Biochemist: The target is methylated-DNA--protein-cysteine methyltransferase from Oscillospiraceae: MEFHQKIYELVRRIPYGKVSSYGQLAVLAGRPGAARAVGHAMRVCRDPSIPCHRVVHQDGSTTASFDAIERHTQQRLLEAEGVLFSSDHKVIMSQFQWRPEIS

The starting antibody Fv, numbered sequentially along each chain, is: VH: EVQLVESGGGLVQPGGSLRLSCAASGFTISTYYIHWVRQAPGKGLEWLGEIKLRDDEIDYADSVKGRFTISADTSKNTAYLQMNSLRAEDTAVYYCARDRDYYDPNGIAYWGQGTLVTVSS VL: DIQMTQSPSSLSASVGDRVTITCRASQDIYDKLAWYQQKPGKAPKLLIYSASTLQSGVPSRFSGSGSGTDFTLTISSLQPEDFATYYCQQLLMAPLTFGQGTKVEIK

This is the structural model for those sequences.
């Protein structure tokens, strides 16, 4: 399985109203040093069924892929799912980061 | 203007420790990957590790993992390389460096002048 | 880890020659390959990023090609200032390995 396809499978698993980060996806893919490669996979994703808007930076900031044309596009998409942002436009990661474990 | 300035190099005995600093100006250190790269006399480039605070990401080469620690202080806009248990083979010029672009980090465009670390008894 | 193998390790050339340096990755790195030039006593200088994109300020006689595992740096007409050591580096995933370098010497 190509690395990009493994990342896209993991992104599809991010629940509605939750987020993940590049580093978290790299760890879940079994490649903890691959956060750069996760970023590349997100930038080249062309499949609109993959919820790439649910992937943010670990500090909760939105990614340039979504905000390159219009600021806060990713924030608006996530807010529509009930995700809360701080006044400095970062996801409240303590509340919204996906925890893909037995819970 | 983007600048990176290394400091803290010098002579140290085997088994010793040394901390290198990488003072950055012209950009906010937390949003970019900051790399440490060394070059032993007459040898090629060796990537040692990277830090990107925005993503809480720190990575190391196997050759230094467990002995070297990369950190950064956003209030001083400075990255650090803590080197412990130094060996003769750690003798090198140490560079800090930054990718050309934070969005697509696809090449290391900004380099400091380097600082020499000599490990000798 | 991704190994990067450069070829040749050194070469001799004359001003005006076409020079080709190759770099092979041990696995697919897409276009995540950079080329650097280094002169003695100086920090490396980025020449090419994303396998084929010329860094700002780099002369057009430098070009890069390739994707996947096989990459080439070409200098179309070697100039006196091009005698240096050249490195490739993969930037797909850590550790971000360099090739061993290619020294280009005056003939």
């Amino acid at each position: 399985m190509e690395f990009h396809q493994k990342i896209y499978e993991l992104v599809r698993r991010i629940p509605y109203g939750k987020v993940s980060s590049y580093g978290q996806l790299a760890v879940l893919a079994g490649r903890p040093g691959a956060a750069r490669a996760v970023g590349h996979a997100m930038r080249v994703c062309r499949d609109p069924s993959i919820p790439c808007h649910r992937v943010v930076h670990q500090d909760g900031s939105t990614t340039a892929s979504f905000d390159a044309i219009e600021r806060h596009t990713q924030q608006r998409l996530l807010e529509a799912e009930g995700v809360l942002f701080s006044s400095d436009h970062k996801v409240i990661m303590s509340q919204f980061q996906w925890r893909p474990e037995i819970s | 203007e983007v600048q990176l300035v290394e400091s803290g190099g010098g002579l140290v005995q085997p088994g010793g420790s040394l901390r290198l600093s990488c003072a950055a100006s012209g950009f906010t250190i937390s949003t970019y990957y900051i790399h440490w790269v060394r070059q032993a006399p007459g040898k090629g480039l060796e990537w040692l590790g990277e830090i990107k605070l925005r993503d809480d990401e720190i990575d190391y080469a196997d050759s230094v993992k467990g002995r070297f620690t990369i950190s950064a202080d956003t209030s001083k806009n400075t990255a650090y390389l803590q080197m412990n248990s130094l060996r003769a083979e750690d003798t090198a010029v140490y560079y800090c460096a930054r990718d050309r672009d934070y969005y697509d980090p696809n090449g290391i465009a900004y380099w400091g002048q380097g600082t020499l670390v000599t490990v000798s008894s | 880890d991704i190994q990067m193998t450069q070829s040749p390790s050194s070469l001799s050339a004359s001003v005006g020659d076409r020079v080709t340096i190759t770099c092979r990755a041990s696995q697919d790195i897409y276009d995540k390959l950079a080329w650097y030039q280094q002169k003695p006593g100086k920090a490396p200088k980025l020449l090419i990023y994303s396998a084929s994109t010329l860094q700002s300020g780099v002369p057009s006689r430098f070009s890069g090609s390739g994707s996947g595992t096989d990459f080439t740096l070409t200098i179309s007409s070697l100039q006196p200032e091009d005698f240096a050591t050249y490195y490739c580096q993969q930037l797909l995933m850590a550790p971000l390995t360099f090739g061993q370098g290619t020294k280009v010497e005056i003939k």

Structural biologist: All structures and effects here come from computational prediction rather than measurement.

Biochemist: What does the light-chain edit L:L92F do?

Structural biologist: The leucine, in CDR-L3, rests against target A37 and shares a backbone hydrogen bond with it. With phenylalanine, predicted binding is stronger. The hydrogen bond drops out, but the ring still meets A37 and probably covers more nonpolar surface. The edit is kept.

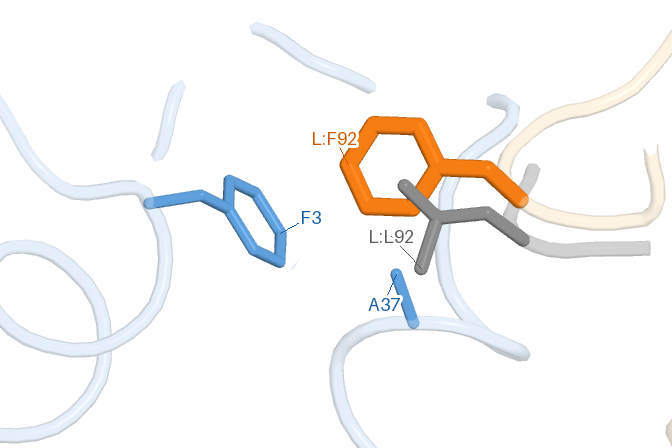
L:L92F near target F3 and A37, with the old side chain gray, the new one orange and target residues blue. In every panel, a dashed line is a polar contact in that particular model; the description keeps to bonds found in a majority of the models.

Biochemist: And H:E57Q, in the heavy chain?

Structural biologist: This CDR-H2 glutamate only grazes target A35 and R36. Predicted affinity is essentially unchanged. Glutamine settles against A35, and the charge seems dispensable, but the best design so far stands.

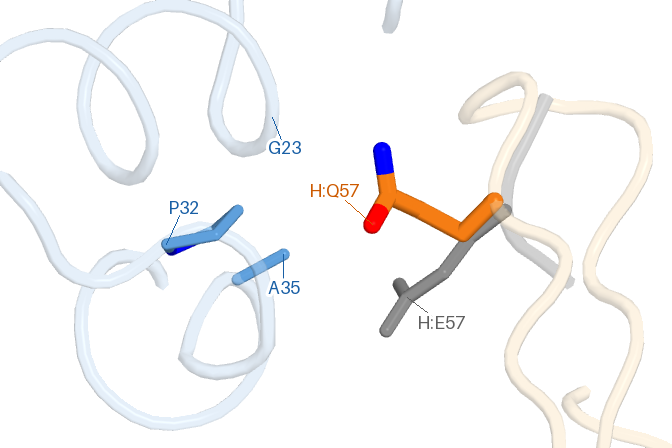
H:E57Q with target G23, P32 and A35.

Biochemist: What about H:D104S?

Structural biologist: The aspartate, in CDR-H3, forms a salt bridge with target R43. Predicted binding is much weaker. Serine hardly reaches R43, and H:Y103 loses contact with target S65. The charge pair likely anchors this loop.

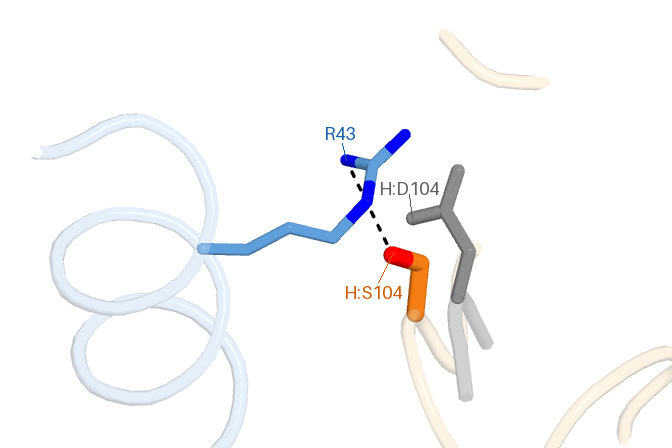
H:D104S beside target R43.

Biochemist: How do L:Y30L and L:A94P fare together?

Structural biologist: The CDR-L1 tyrosine hydrogen-bonds to target E2, and the CDR-L3 alanine makes a backbone hydrogen bond with target G33. The pair scores far below the best design so far. Leucine lies against target M1, while proline just brushes G33. Proline's missing backbone NH could explain the lost bond, though neither edit is isolated.

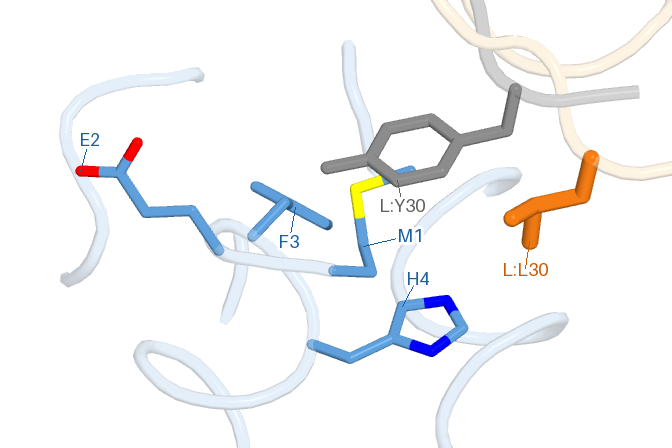
L:Y30L with target M1, E2, F3 and H4.

Biochemist: What happens with H:N106R?

Structural biologist: This CDR-H3 asparagine has only a glancing contact with target R36. Predicted binding holds about level, so the edit is left out. Arginine brings positive charge near target R43, apparently at little net cost.

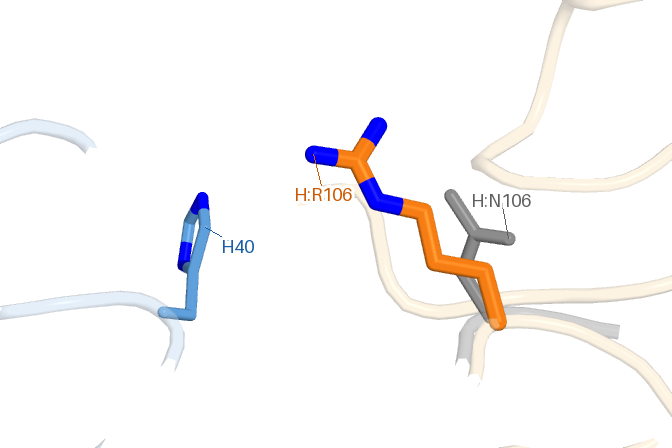
H:N106R near target H40.

Biochemist: And H:Y102W, in the same loop?

Structural biologist: Tyrosine leans on target A64. Tryptophan scores about the same and is not kept. It also meets A64, while H:R54 loses packing on target D59 and L:A94 loses its bond to G33. The bigger ring seems to add little.

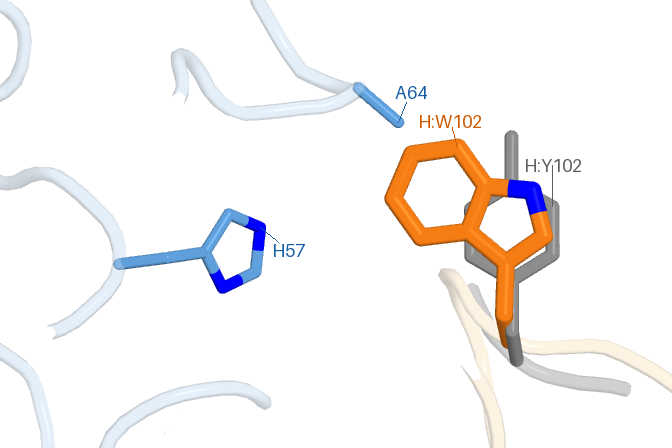
H:Y102W with target H57 and A64.

Biochemist: What about H:R54E with L:M93S?

Structural biologist: The CDR-H2 arginine contacts target H57 and D59, hydrogen-bonding to S61 and the D59 backbone. The CDR-L3 methionine covers target R31, G33 and A34. Predicted affinity decreases. Glutamate keeps both bonds but stops packing on D59, and serine reaches only A34. Either an acid beside D59 or the reduced coverage could be responsible.

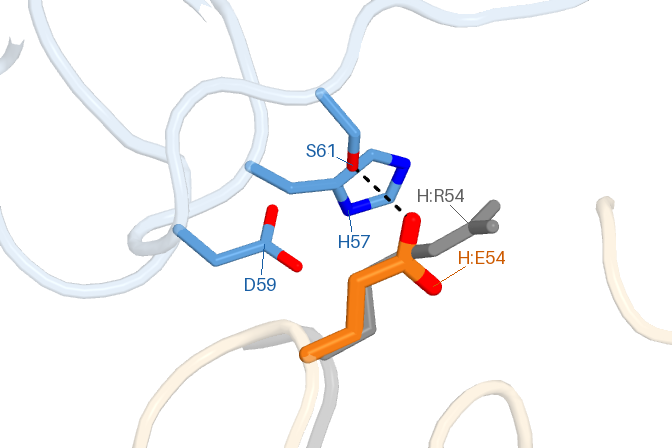
H:R54E with target H57, D59 and S61.

Biochemist: What does L:F92V do?

Structural biologist: Phenylalanine sits against target A37. Valine is predicted to impair binding severely. The backbone bond to A37 returns, but the packing goes. Valine is probably too short for a site that accommodates leucine and favors phenylalanine.

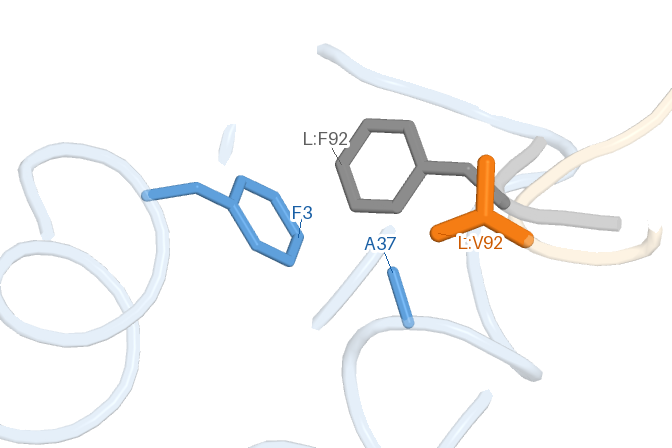
L:F92V near target F3 and A37.

Biochemist: And H:Y103F with L:A94V?

Structural biologist: The CDR-H3 tyrosine contacts target R43, A64 and S65, and its backbone hydrogen-bonds to R43. The alanine has its backbone bond to G33. Together the edits are expected to reduce affinity greatly. Both bonds survive, but phenylalanine leaves A64, and H:R54 loses its D59 packing and S61 bond. The missing hydroxyl or valine's bulk might shift the fit.

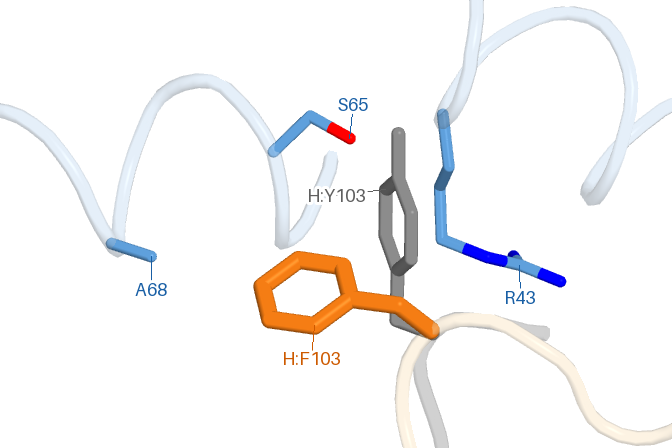
H:Y103F with target R43, S65 and A68, the old binder overlaid on the new pose.

Biochemist: How about H:D55L and L:K32S?

Structural biologist: The CDR-H2 aspartate nestles against target H57, hydrogen-bonding to it and the Q58 backbone. The CDR-L1 lysine touches and hydrogen-bonds to target H40. Predicted binding is far weaker. The complex cannot be placed reliably, so new contacts are unknown. Removing two polar anchors at once may be the cause.

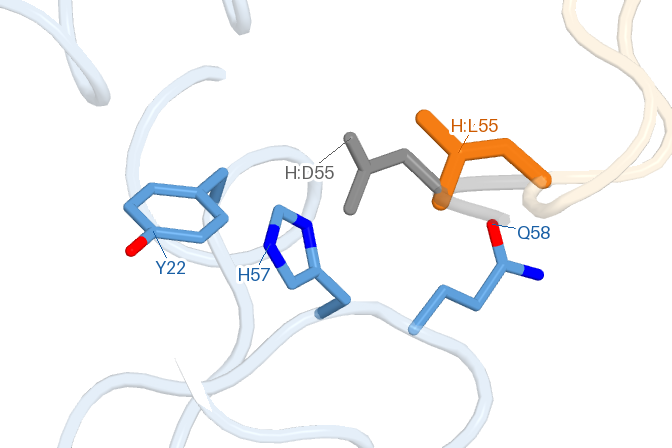
H:D55L with target Y22, H57 and Q58.

Biochemist: And H:R54K with H:D55S?

Structural biologist: These neighbors together hold target H57, Q58, D59 and S61. Predicted affinity decreases sharply, again without a trustworthy arrangement of the complex. Both pairs remove H:D55, which casts suspicion on that loss without isolating it.

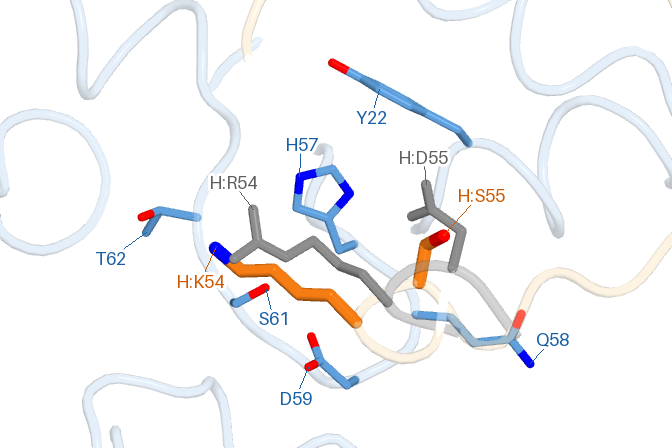
H:R54K and H:D55S with target Y22, H57, Q58, D59, S61 and T62.

Biochemist: What about H:D99N plus L:L91Y?

Structural biologist: Both face target R36: the CDR-H3 aspartate forms a salt bridge, and the CDR-L3 leucine presses against it. This design scores below the best design so far. Asparagine makes no lasting contact, tyrosine only skims R36, and H:P105 loses its backbone bond to that arginine. Lost charge, poorer fit or both may be responsible.

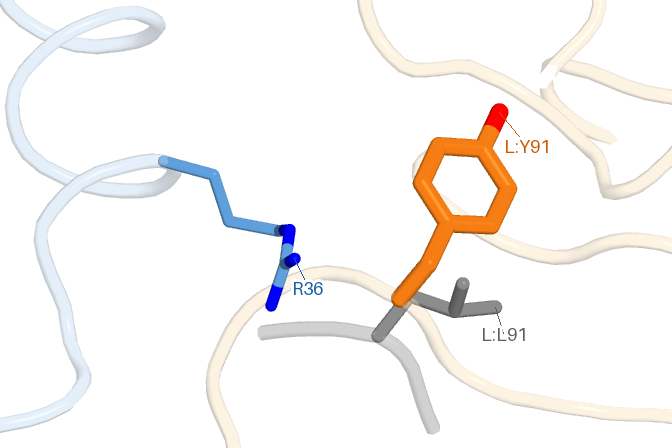
L:L91Y beside target R36.

Biochemist: What does L:K32R do?

Structural biologist: Lysine lies against target H40 and hydrogen-bonds to it. Arginine is expected to enhance affinity, and it is carried forward. It keeps the packing without the bond, despite lying near positively charged R43. L:Y30 now reaches H40, and L:M93 reaches target F3 and A37, so closer packing nearby may explain the gain.

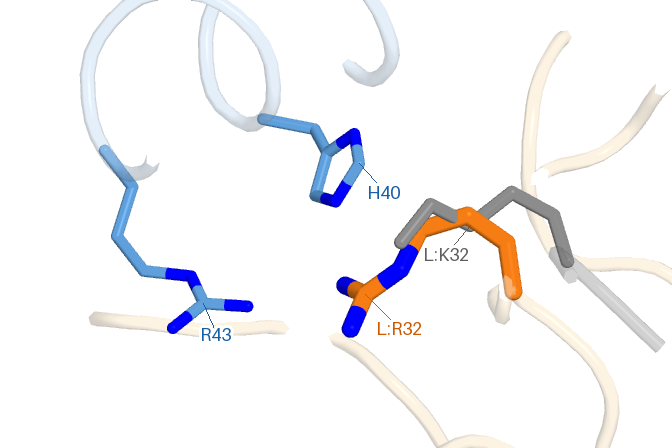
L:K32R with target H40 and R43.

Biochemist: And H:D55N alone?

Structural biologist: Aspartate has its packing on H57 and its bonds to H57 and the Q58 backbone. With asparagine, predicted binding is much weaker. Of those contacts, only the H57 bond remains. Since the shapes are so similar, the site probably needs the carboxylate, with its charge and two accepting oxygens.

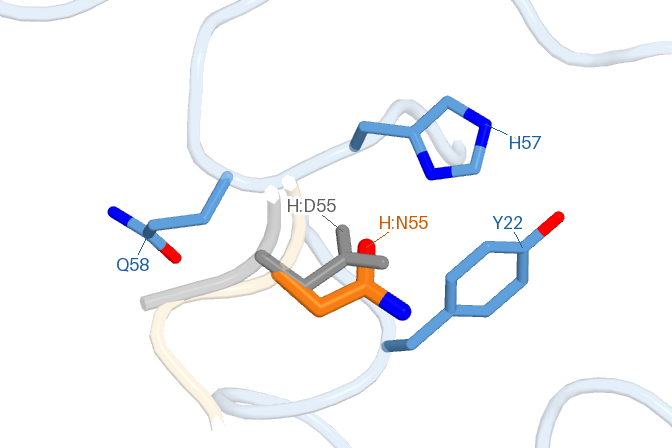
H:D55N with target Y22, H57 and Q58.

Biochemist: What happens with L:Y30G?

Structural biologist: Tyrosine hydrogen-bonds to target E2 and contacts H4 and H40. Predicted affinity hardly moves, and tyrosine stays. Glycine scarcely meets the target, but L:F92 picks up M1, perhaps compensating. This tolerance hints that proline drove the loss in the earlier L:Y30L and L:A94P pair.

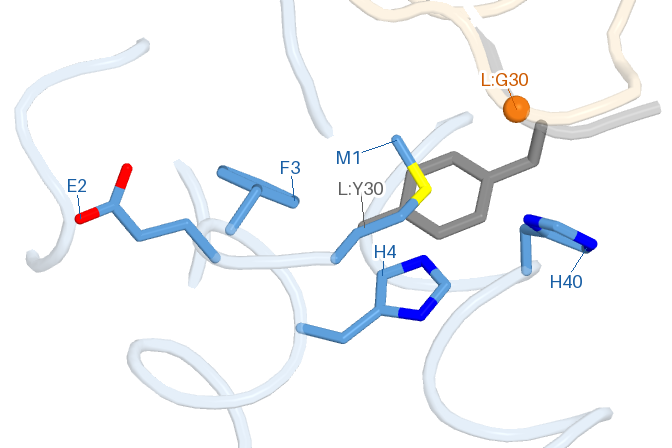
L:Y30G with target M1, E2, F3, H4 and H40.

Biochemist: How about H:S30Y with L:M93I?

Structural biologist: The CDR-H1 serine has no consistent target contact, while methionine touches target F3, A34 and A37. The pair is predicted to improve binding, and both edits are kept. Tyrosine reaches D59, packing and hydrogen-bonding there, and isoleucine covers R31, A34 and A37. The added reach or the reshaped packing could each contribute.

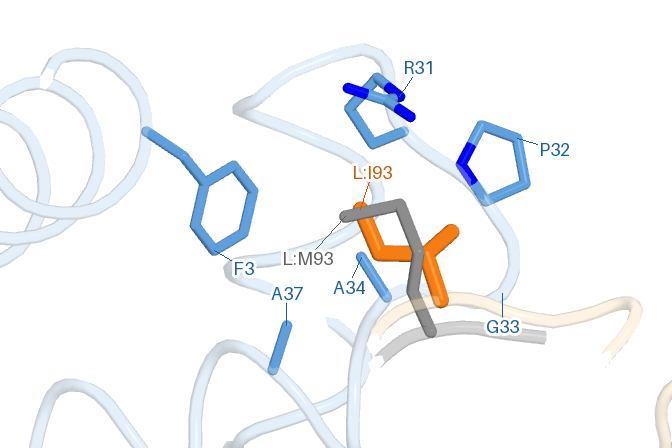
L:M93I with target F3, R31, P32, G33, A34 and A37.

Biochemist: And H:R100K with L:Y30S?

Structural biologist: The CDR-H3 arginine makes no sustained target contact. The tyrosine now hydrogen-bonds to the target H4 backbone and rests on H4 and H40. The pair scores about level with the best design so far and is not adopted. Lysine also stays clear of the target, while serine and L:F92 meet M1, possibly offsetting the lost ring.

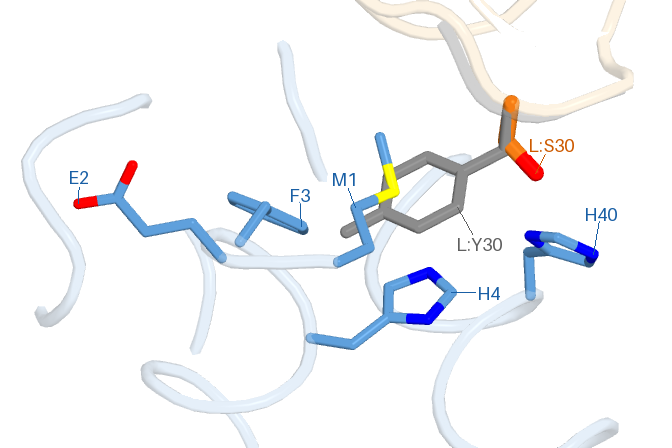
L:Y30S, from the paired design, with target M1, E2, F3, H4 and H40.

Biochemist: What about L:Y30S by itself?

Structural biologist: It replaces the same tyrosine against H4 and H40. Predicted binding is again about the same, so tyrosine remains. Serine and L:F92 contact M1, and H:Y103 gains packing on R43 and S65. The tyrosine's contacts appear replaceable.

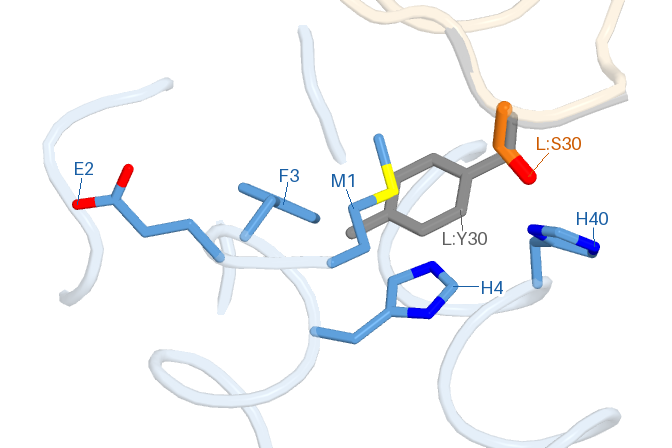
L:Y30S with target M1, E2, F3, H4 and H40.

Biochemist: Which design is best overall?

Structural biologist: The one carrying L:L92F, L:K32R, H:S30Y and L:M93I. Its interface is confidently modelled, and its predicted binding is far stronger than the starting design's. Its sequence is: VH: EVQLVESGGGLVQPGGSLRLSCAASGFTIYTYYIHWVRQAPGKGLEWLGEIKLRDDEIDYADSVKGRFTISADTSKNTAYLQMNSLRAEDTAVYYCARDRDYYDPNGIAYWGQGTLVTVSS VL: DIQMTQSPSSLSASVGDRVTITCRASQDIYDRLAWYQQKPGKAPKLLIYSASTLQSGVPSRFSGSGSGTDFTLTISSLQPEDFATYYCQQLFIAPLTFGQGTKVEIK

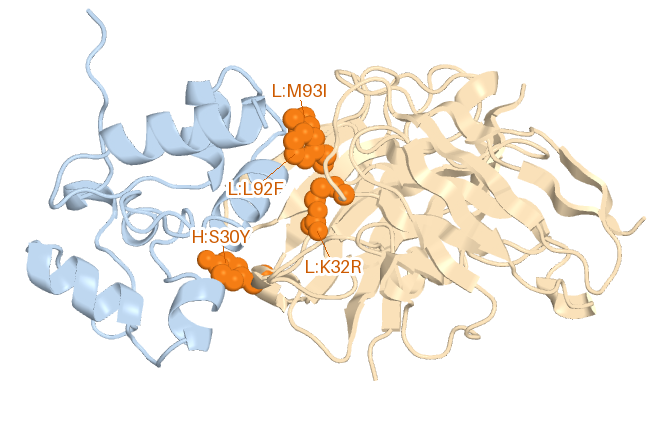
The final complex, with target pale blue, binder pale orange and side chains that differ from the start as orange spheres.

Biochemist: So what does this target want from a binder?

Structural biologist: The predictions favor aspartates at H:D104, facing target R43, and H:D55, facing H57 and Q58. Target R36 is held by the acids H:E50 and H:D99 and enclosed by H:Y33, H:P105, L:L91 and L:L96, though none is changed alone.

They also favor a large aromatic at L:F92 over target A37 and arginine at L:R32 against H40. H:Y30 on target D59 and L:I93 near A34 are supported as a pair. L:Y30, H:E57, H:Y102 and H:N106 tolerate some substitution without gain.

They argue against neutralizing H:D55 or H:D104 and against shrinking L:F92 to valine. More tentatively, since the evidence comes from paired edits, they discourage an acid at H:R54, removing the H:D99 charge or H:Y103 hydroxyl, and proline or valine at L:A94.